Side-chain substitutions in a minibinder against a bacterial protein

Target, a bacterial pyridoxamine 5'-phosphate oxidase N-terminal domain-containing protein: MDLDQAIAFAEQCQVGYVATCLNNRPFVRPLQLVTTGGEGFYFVTHPHKDFYKQLLANPQVEVCFNRELNMLRVSGKVHWIDDPAWIVLSMNEQPWAPRSEVIKAIRPNFAFFQIRSGSARWWLDASQPLSAEILFDNGVQIA

Starting 76-residue minibinder: MKIYYRILEVDGKLGIVKISIDDDGEIKVTSPEDGVFIYKDGKLTILESDDDDEDEENWEKFLELIIEFVEEVLER

Here is the predicted structure of the unmutated complex.
């Protein structure tokens, strides 16, 4: 299992259960992965949400993806995407607005983030108790 | 798997809607307020959502647009 395969599995699952922690209290909710065609673990949220406030206070998260008997857990820190244009425009099926107008409309209403550095742990098949673990930094596998 | 996105607007508020259709034909929808829904037979069933009471004013309008989008995608 390598990082590219972990991202591909996450994209097959589509929904990740994202755990946050604030003042030693855990919270969890489902989020759909932003599908990027293998670029990384990307998500979107809204600045007024408790989830967003939890991430600002403590950016450390773990995400669980599950499909059948396979499970992937990604732990790392939230990295906020300053300019989400490449993500938003690749998602938009309606090219009716200039790129700058789309970004201007999106930026105040949505917060895009990536788990850019951390670890990914893999549980394959219930008969195998050992998991593969990979480390990544700046979106690149380092171990 | 097939993935579709659309940016929806109700009363000046924007939402990013994602539709995913897996190889088994299951349709999942992400709402603008981080909800996850299953679409089946013209209905959206909530799988999970964040507890934000401020969402209710525009929720029915967003759901209507989401259903229209899903049905449009299914006709492609």
């Amino acid at each position: 299992m390598d990082l590219d395969q972990a991202i591909a599995f996450a994209e097959q699952c589509q929904v990740g259960y994202v755990a946050t922690c604030l003042n030693n209290r855990p919270f969890v909710r489902p989020l759909q992965l932003v599908t990027t065609g293998g670029e990384g673990f990307y998500f979107v949220t809204h600045p007024h949400k408790d989830f967003y406030k939890q991430l600002l206070a403590n950016p450390q998260v773990e995400v669980c993806f599950n499909r059948e008997l396979n499970m992937l857990r990604v732990s790392g820190k939230v990295h906020w995407i300053d300019d989400p244009a490449w993500i938003v425009l690749s998602m938009n099926e309606q090219p009716w607005a200039p790129r700058s107008e789309v970004i201007k409309a999106i930026r105040p209403n949505f917060a895009f983030f990536q788990i850019r550095s951390g670890s990914a742990r893999w549980w394959l098949d219930a008969s195998q108790p050992l998991s593969a673990e990979i480390l990544f930094d700046n979106g690149v596998q380092i171990a | 798997m097939k993935i579709y996105y659309r940016i929806l607007e109700v009363d000046g508020k924007l939402g990013i809607v994602k539709i995913s259709i897996d190889d088994d034909g299951e349709i999942k929808v992400t709402s603008p307020e981080d909800g996850v829904f299953i679409y089946k037979d013209g209905k959206l069933t909530i799988l999970e959502s964040d507890d934000d009471d401020e969402d209710e004013e525009n929720w029915e309008k967003f759901l209507e647009l989401i259903i229209e989008f899903v049905e449009e995608v299914l006709e492609r």

The target site combines strand residues such as Pro30, Gln32 and Phe112 with loop residues such as Gln14, Thr35, Lys49, Met91 and Phe110. The binder meets it mainly through its own strands. All structures and binding outcomes here are computed predictions, not measurements. Each mutant is compared with the parent sequence, meaning the best design so far.

We begin with R6M/T30D. In the binder's first strand, Arg6 only grazes target Gln94, while Thr30 in the third lies against target Gln32 and hydrogen bonds to it. The prediction is a large setback. No reliable bound arrangement emerges, so any explanation is tentative, but a charged aspartate may be a poor replacement for threonine in a close polar contact.

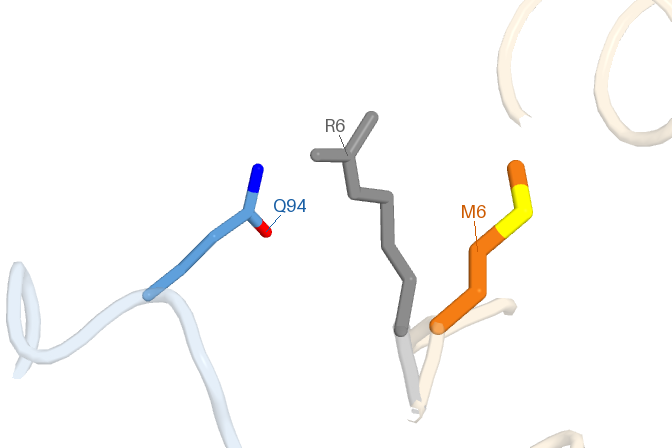
R6M near target Gln94, with the mutant laid onto the earlier pose, the old side chain gray, the new one orange and target residues blue. Throughout, dashed lines are the polar contacts of just the one model drawn; the discussion ignores those that don't recur across predictions.

K28S/E54Y changes a strand lysine and a loop glutamate, neither in lasting contact with the target. This mutant is expected to bind about as avidly as the parent sequence. The new side chains also stay clear of the target, which probably explains the indifference.

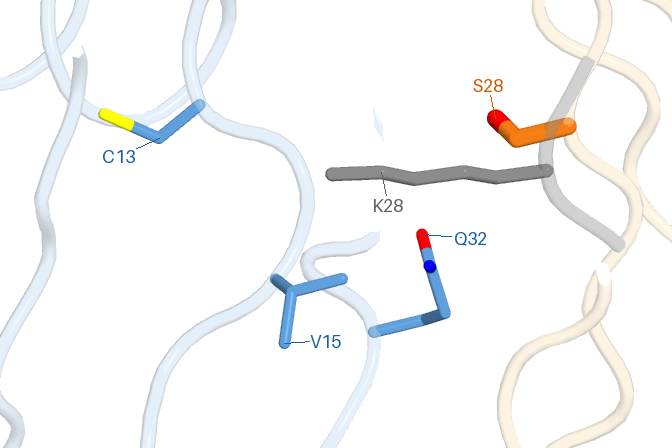
K28S with target Cys13, Val15 and Gln32.

In I7A/E48M/R76Q, the strand residues Ile7 and Glu48 start against target Ile106 and Pro30, respectively, and terminal Arg76 forms a salt bridge with target Glu93. The binder is predicted to lose affinity, and its placement becomes uncertain. Alanine offers less hydrophobic surface and glutamine has no charge, but the three effects cannot be separated here.

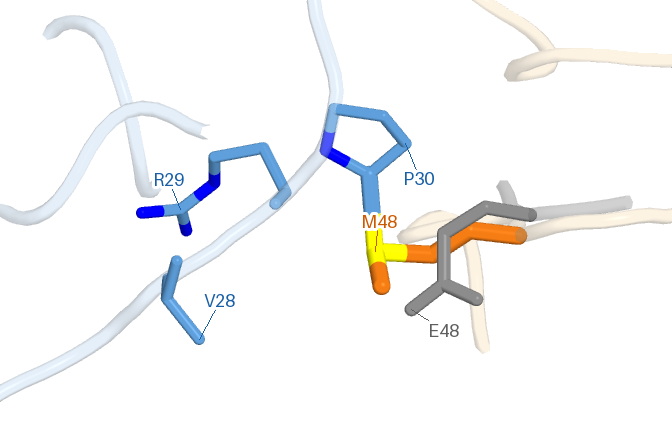
E48M with target Val28, Arg29 and Pro30.

E33A/D34S/R76Q removes three charges. Binder Glu33, in a loop, pairs with target Lys49, neighboring Asp34 brushes the same area, and Arg76 pairs with target Glu93. The modeled binder holds on about as tightly as the parent sequence. Both salt bridges vanish, suggesting that they contribute little, as is common when water competes for exposed charges. This also points toward I7A or E48M as the previous mutant's problem.

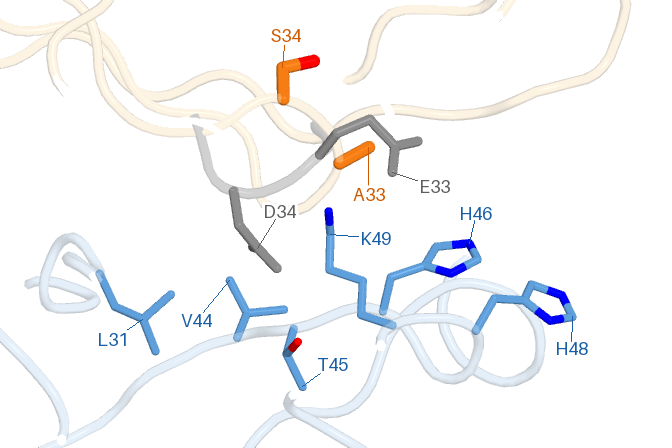
E33A/D34S with target Leu31, Val44, His46 and Lys49.

P32S/D51T alters two binder loops, where Pro32 lightly touches target Phe110 and Asp51 has no regular partner. The pair is predicted to make the binder bind better. Ser32 settles against target His46 and hydrogen bonds to it, which proline's side chain cannot do. Thr51 only skims target Lys49, although binder Asp50 gains a backbone hydrogen bond to that lysine. Serine is the likelier contributor, but it is not tested alone. Both substitutions enter the parent sequence.

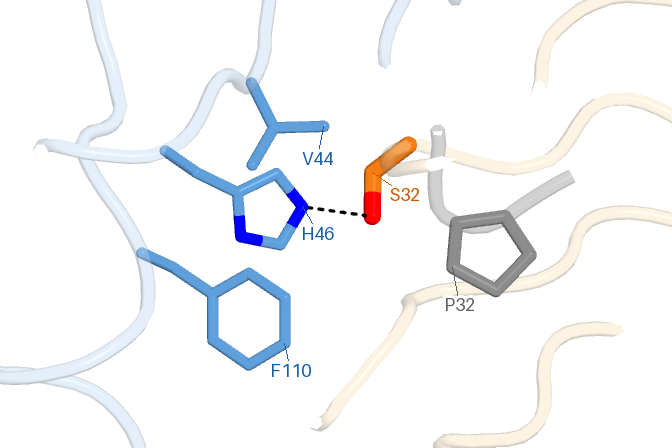
P32S with target Val44, His46 and Phe110, the old binder laid onto the new pose.

For I7M/D50N, binder Ile7 now rests against target Phe110, and the loop residue Asp50 lies along target Arg29 while its backbone bonds to target Lys49. The computed result is a setback. Met7 reaches both Ile106 and Phe110 of the target, and Asn50 shifts to bond with the backbone of target Pro30. Removing a negative charge between two basic residues may cost more than these contacts return.

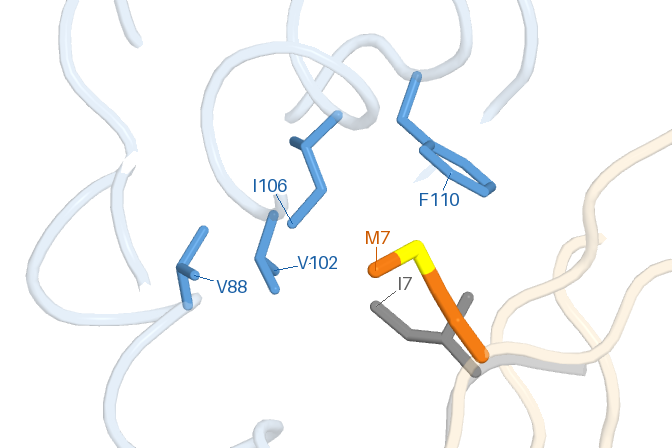
I7M with target Val88, Val102, Ile106 and Phe110.

S32E/D50N pairs the same Asp50 substitution with a change to the serine bonded to target His46. This binder is predicted to bind less avidly. Glu32 keeps a hydrogen bond to the histidine and adds contact with target Val44, but Asn50 scarcely reaches target Arg29, and binder Glu33 loses its salt bridge. The shared D50N is a suspect, although a carboxylate beside valine could also be costly.

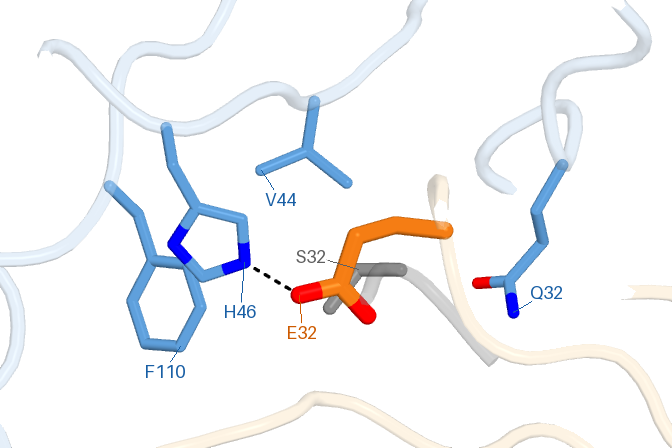
S32E with target Gln32, Val44, His46 and Phe110.

R6I/V17F/S31D changes three strand residues with only glancing contacts, Arg6 to target Glu93 and Gln94, and Val17 and Ser31 to target Gln32. A large loss in affinity is predicted, with no dependable pose. The old contacts do not explain this. Added bulk or charge might disturb the binder's sheet or its approach to the target.

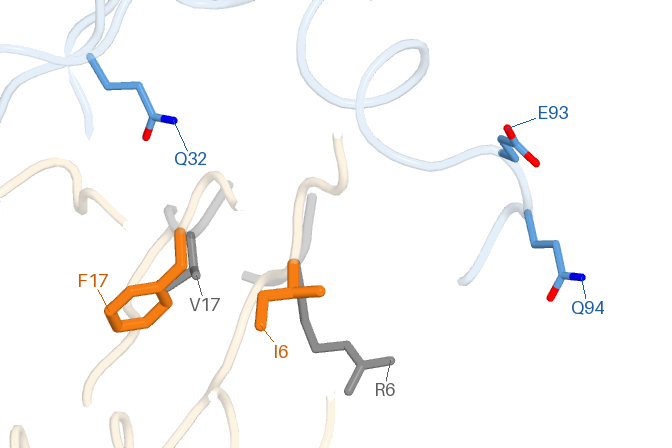
R6I/V17F with target Gln32, Glu93 and Gln94.

I16S/D50W replaces the aspartate beside target Arg29 and Lys49, along with second-strand Ile16, which nestles among target Met91, Phe110 and Phe112 and bonds through its backbone to target Gln32. The binder is expected to hold on far more loosely, and it cannot be placed with confidence. Serine would leave the hydrophobic patch poorly covered, while tryptophan brings bulk and no charge to a basic spot. Either could be responsible.

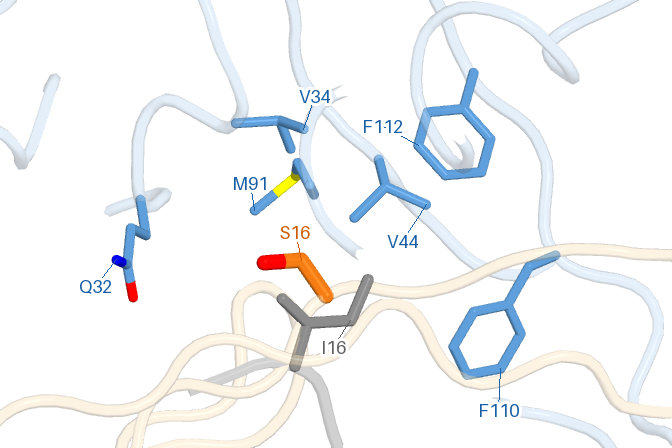
I16S with target Gln32, Val34, Val44, Met91, Phe110 and Phe112.

R6V/I16L/D22P revisits the lightly engaged Arg6 and the enclosed Ile16, and replaces Asp22, a strand residue salt-bridged to target Arg67. These substitutions make predicted binding worse. Leu16 keeps the same hydrophobic partners but loses the backbone bond, Val6 grazes target Trp96, and Pro22 loses the salt bridge. Leucine favors strands less than isoleucine does, and proline lacks a backbone NH, so the sheet's geometry may suffer.

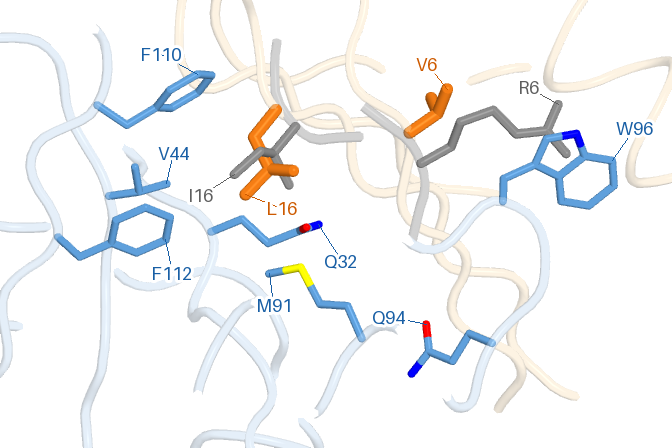
I16L/R6V with target Gln32, Met91, Gln94, Trp96, Phe110 and Phe112.

I16R/S32N/D52Y changes Ile16 in the hydrophobic patch, Ser32 at target His46, and a loop aspartate that skims target Lys49. The forecast is a severe setback, without a trustworthy bound structure. Burying arginine among methionine and phenylalanines is a plausible cause, though its companions may add to the loss.

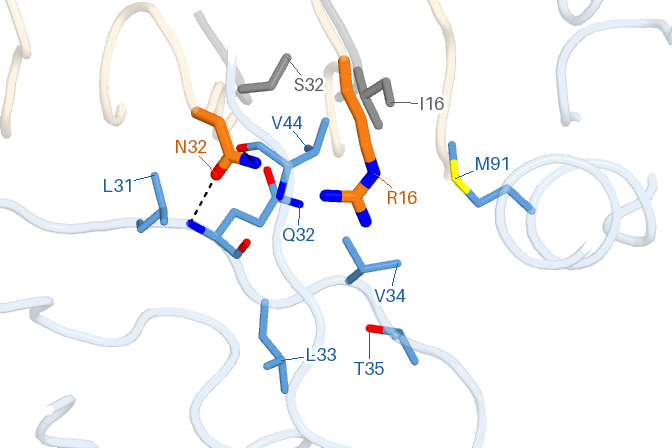
I16R/S32N with target Leu31, Gln32, Val34, Val44 and Met91.

In L14W/S32D, binder Leu14 starts in the second strand against target Asn109 and Phe110, and Ser32 is bonded to target His46. The mutant is expected to bind far less avidly. Trp14 gains no new partners for its extra size, Asp32 loses the histidine contact, and binder Glu33 loses its salt bridge. Aspartate may fit poorly near target Val44 and Phe110, and crowding by tryptophan is also possible.

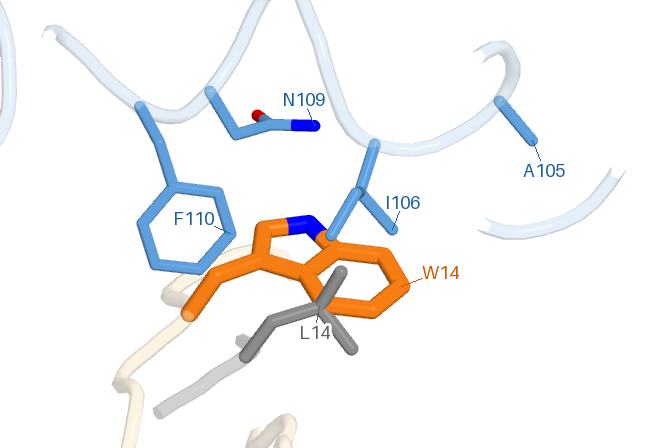
L14W with target Ala105, Ile106, Asn109 and Phe110.

I3K/G15M acts on the first two strands, where Ile3 leans against target Thr35 and Gly15 lies loosely near target His46 and Phe110. The model predicts a gain in affinity over the parent sequence. Lys3 keeps the threonine contact and adds a backbone hydrogen bond to target Asn92, while binder Ser20 bonds to target Gln14. Met15 hardly meets the target but may steady the strand, as glycine is a poor sheet former. Both are carried forward, with their individual shares unknown.

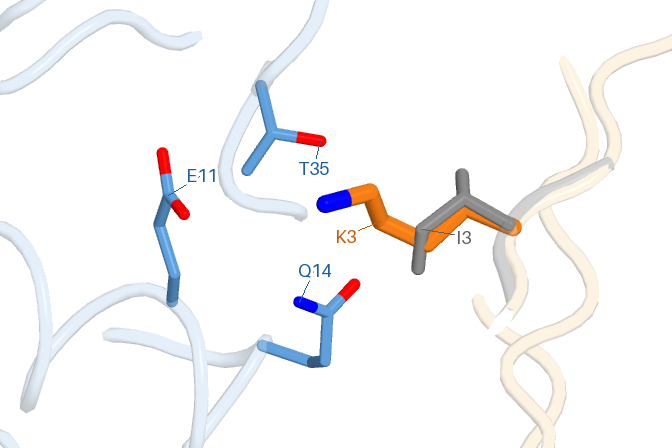
I3K with target Glu11, Gln14 and Thr35.

E9S/S20G/F69K replaces Glu9, which has no steady partner, Ser20, bonded to target Gln14, and the helix residue Phe69, which touches target Glu93. The modeled binder holds on much more loosely. Gly20 loses the hydrogen bond, Lys69 finds no partner, and binder Lys3 and Tyr5 lose bonds to target Asn92 and Thr35. A more flexible strand or a less well packed helix could explain this wider loosening.

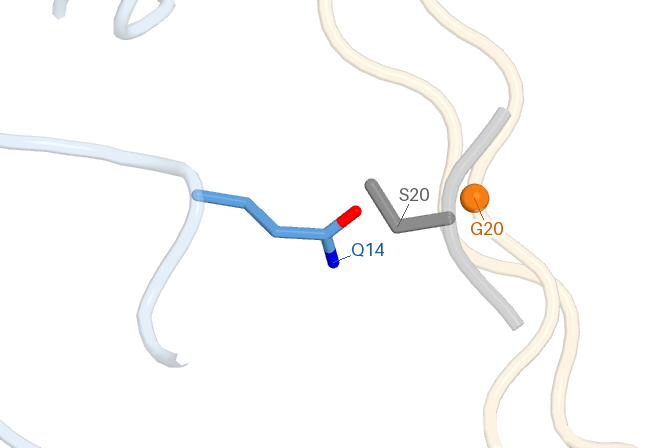
S20G with target Gln14.

E33G/D34S removes two acids that both now form salt bridges with target Lys49, with Glu33 also hydrogen bonding to target His46 and His48. Predicted binding is essentially unchanged. Gly33 keeps only faint contacts, but Ser34 lies against target Pro30 and bonds to its backbone, perhaps offsetting the losses. The parent sequence stays as it is.

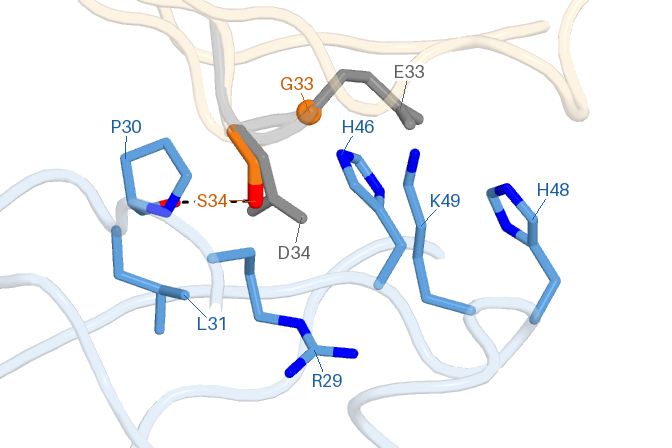
D34S/E33G with target Arg29, Pro30, Leu31, His46, His48 and Lys49.

E33G/D34S/E48A removes the same two acids plus Glu48, which sits in the fifth strand against target Pro30. The prediction is an improvement. Ala48 keeps the proline contact, and Ser34 again bonds to the proline's backbone. Binder Asp50 gains a salt bridge to target Arg29, and binder Asp53 reaches target Lys49. Since the double mutant is neutral, E48A makes the difference in this background, perhaps because a small, uncharged side chain lets the adjoining acidic loop settle closer. All three join the parent sequence.

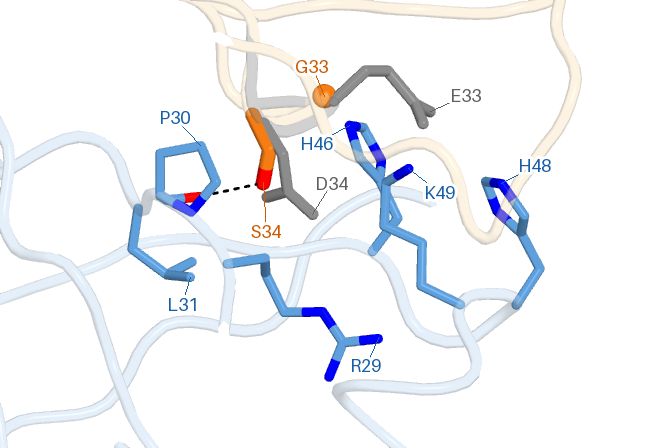
D34S/E33G with target Arg29, Pro30, Leu31, His46, His48 and Lys49.

In M15F/K28D/E75K, binder Met15 grazes target Phe110, Lys28 now hydrogen bonds to the backbone of target Cys13, and helical Glu75 has no stable partner. The binder is expected to bind less avidly than the parent sequence. Phe15 remains peripheral, Lys75 finds no partner, and Asp28 loses the hydrogen bond. Serine was tolerated at position 28 before that bond formed, so its loss or the reversed charge may matter here, though neither is isolated.

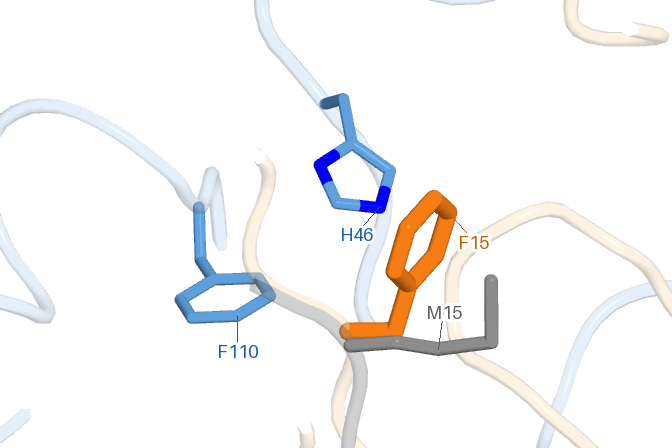
M15F with target His46 and Phe110.

The best design overall carries I3K/G15M/P32S/E33G/D34S/E48A/D51T. It has a confidently modeled interface and is predicted to bind far better than the starting design.

Final sequence: MKKYYRILEVDGKLMIVKISIDDDGEIKVTSSGSGVFIYKDGKLTILASDTDDEDEENWEKFLELIIEFVEEVLER

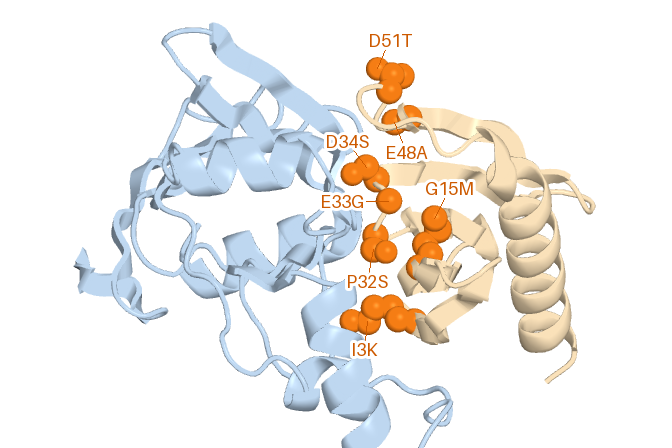
The final complex, with the target pale blue, the binder pale orange and side chains that differ from the start as orange spheres.

Because substitutions come in groups, most lessons are inferences. The predictions favor a hydrophobic center, with binder Ile16 among target Met91, Phe110 and Phe112, and Ile7 and Leu14 flanking Phe110. Around it they favor hydrogen bonds from binder Lys3 and Tyr5 to target Thr35, Lys18 and Ser20 to target Gln14, Lys28 to target Cys13, and Thr30 to target Gln32. Small side chains suit the neighboring surface, with binder Ser32 at target His46, and Ser34 and Ala48 at target Pro30.

Charge appears to help selectively. The favored design sets binder Asp50, Asp52 and Asp53 against target Arg29 and Lys49, and Arg6 near target Glu93, whereas the acids at binder positions 33 and 34 seem dispensable. The predictions discourage polar or charged residues at binder position 16, acids at 30 to 32, hydrophobic replacements for Arg6, neutralizing Asp50, and introducing glycine or proline into the second strand.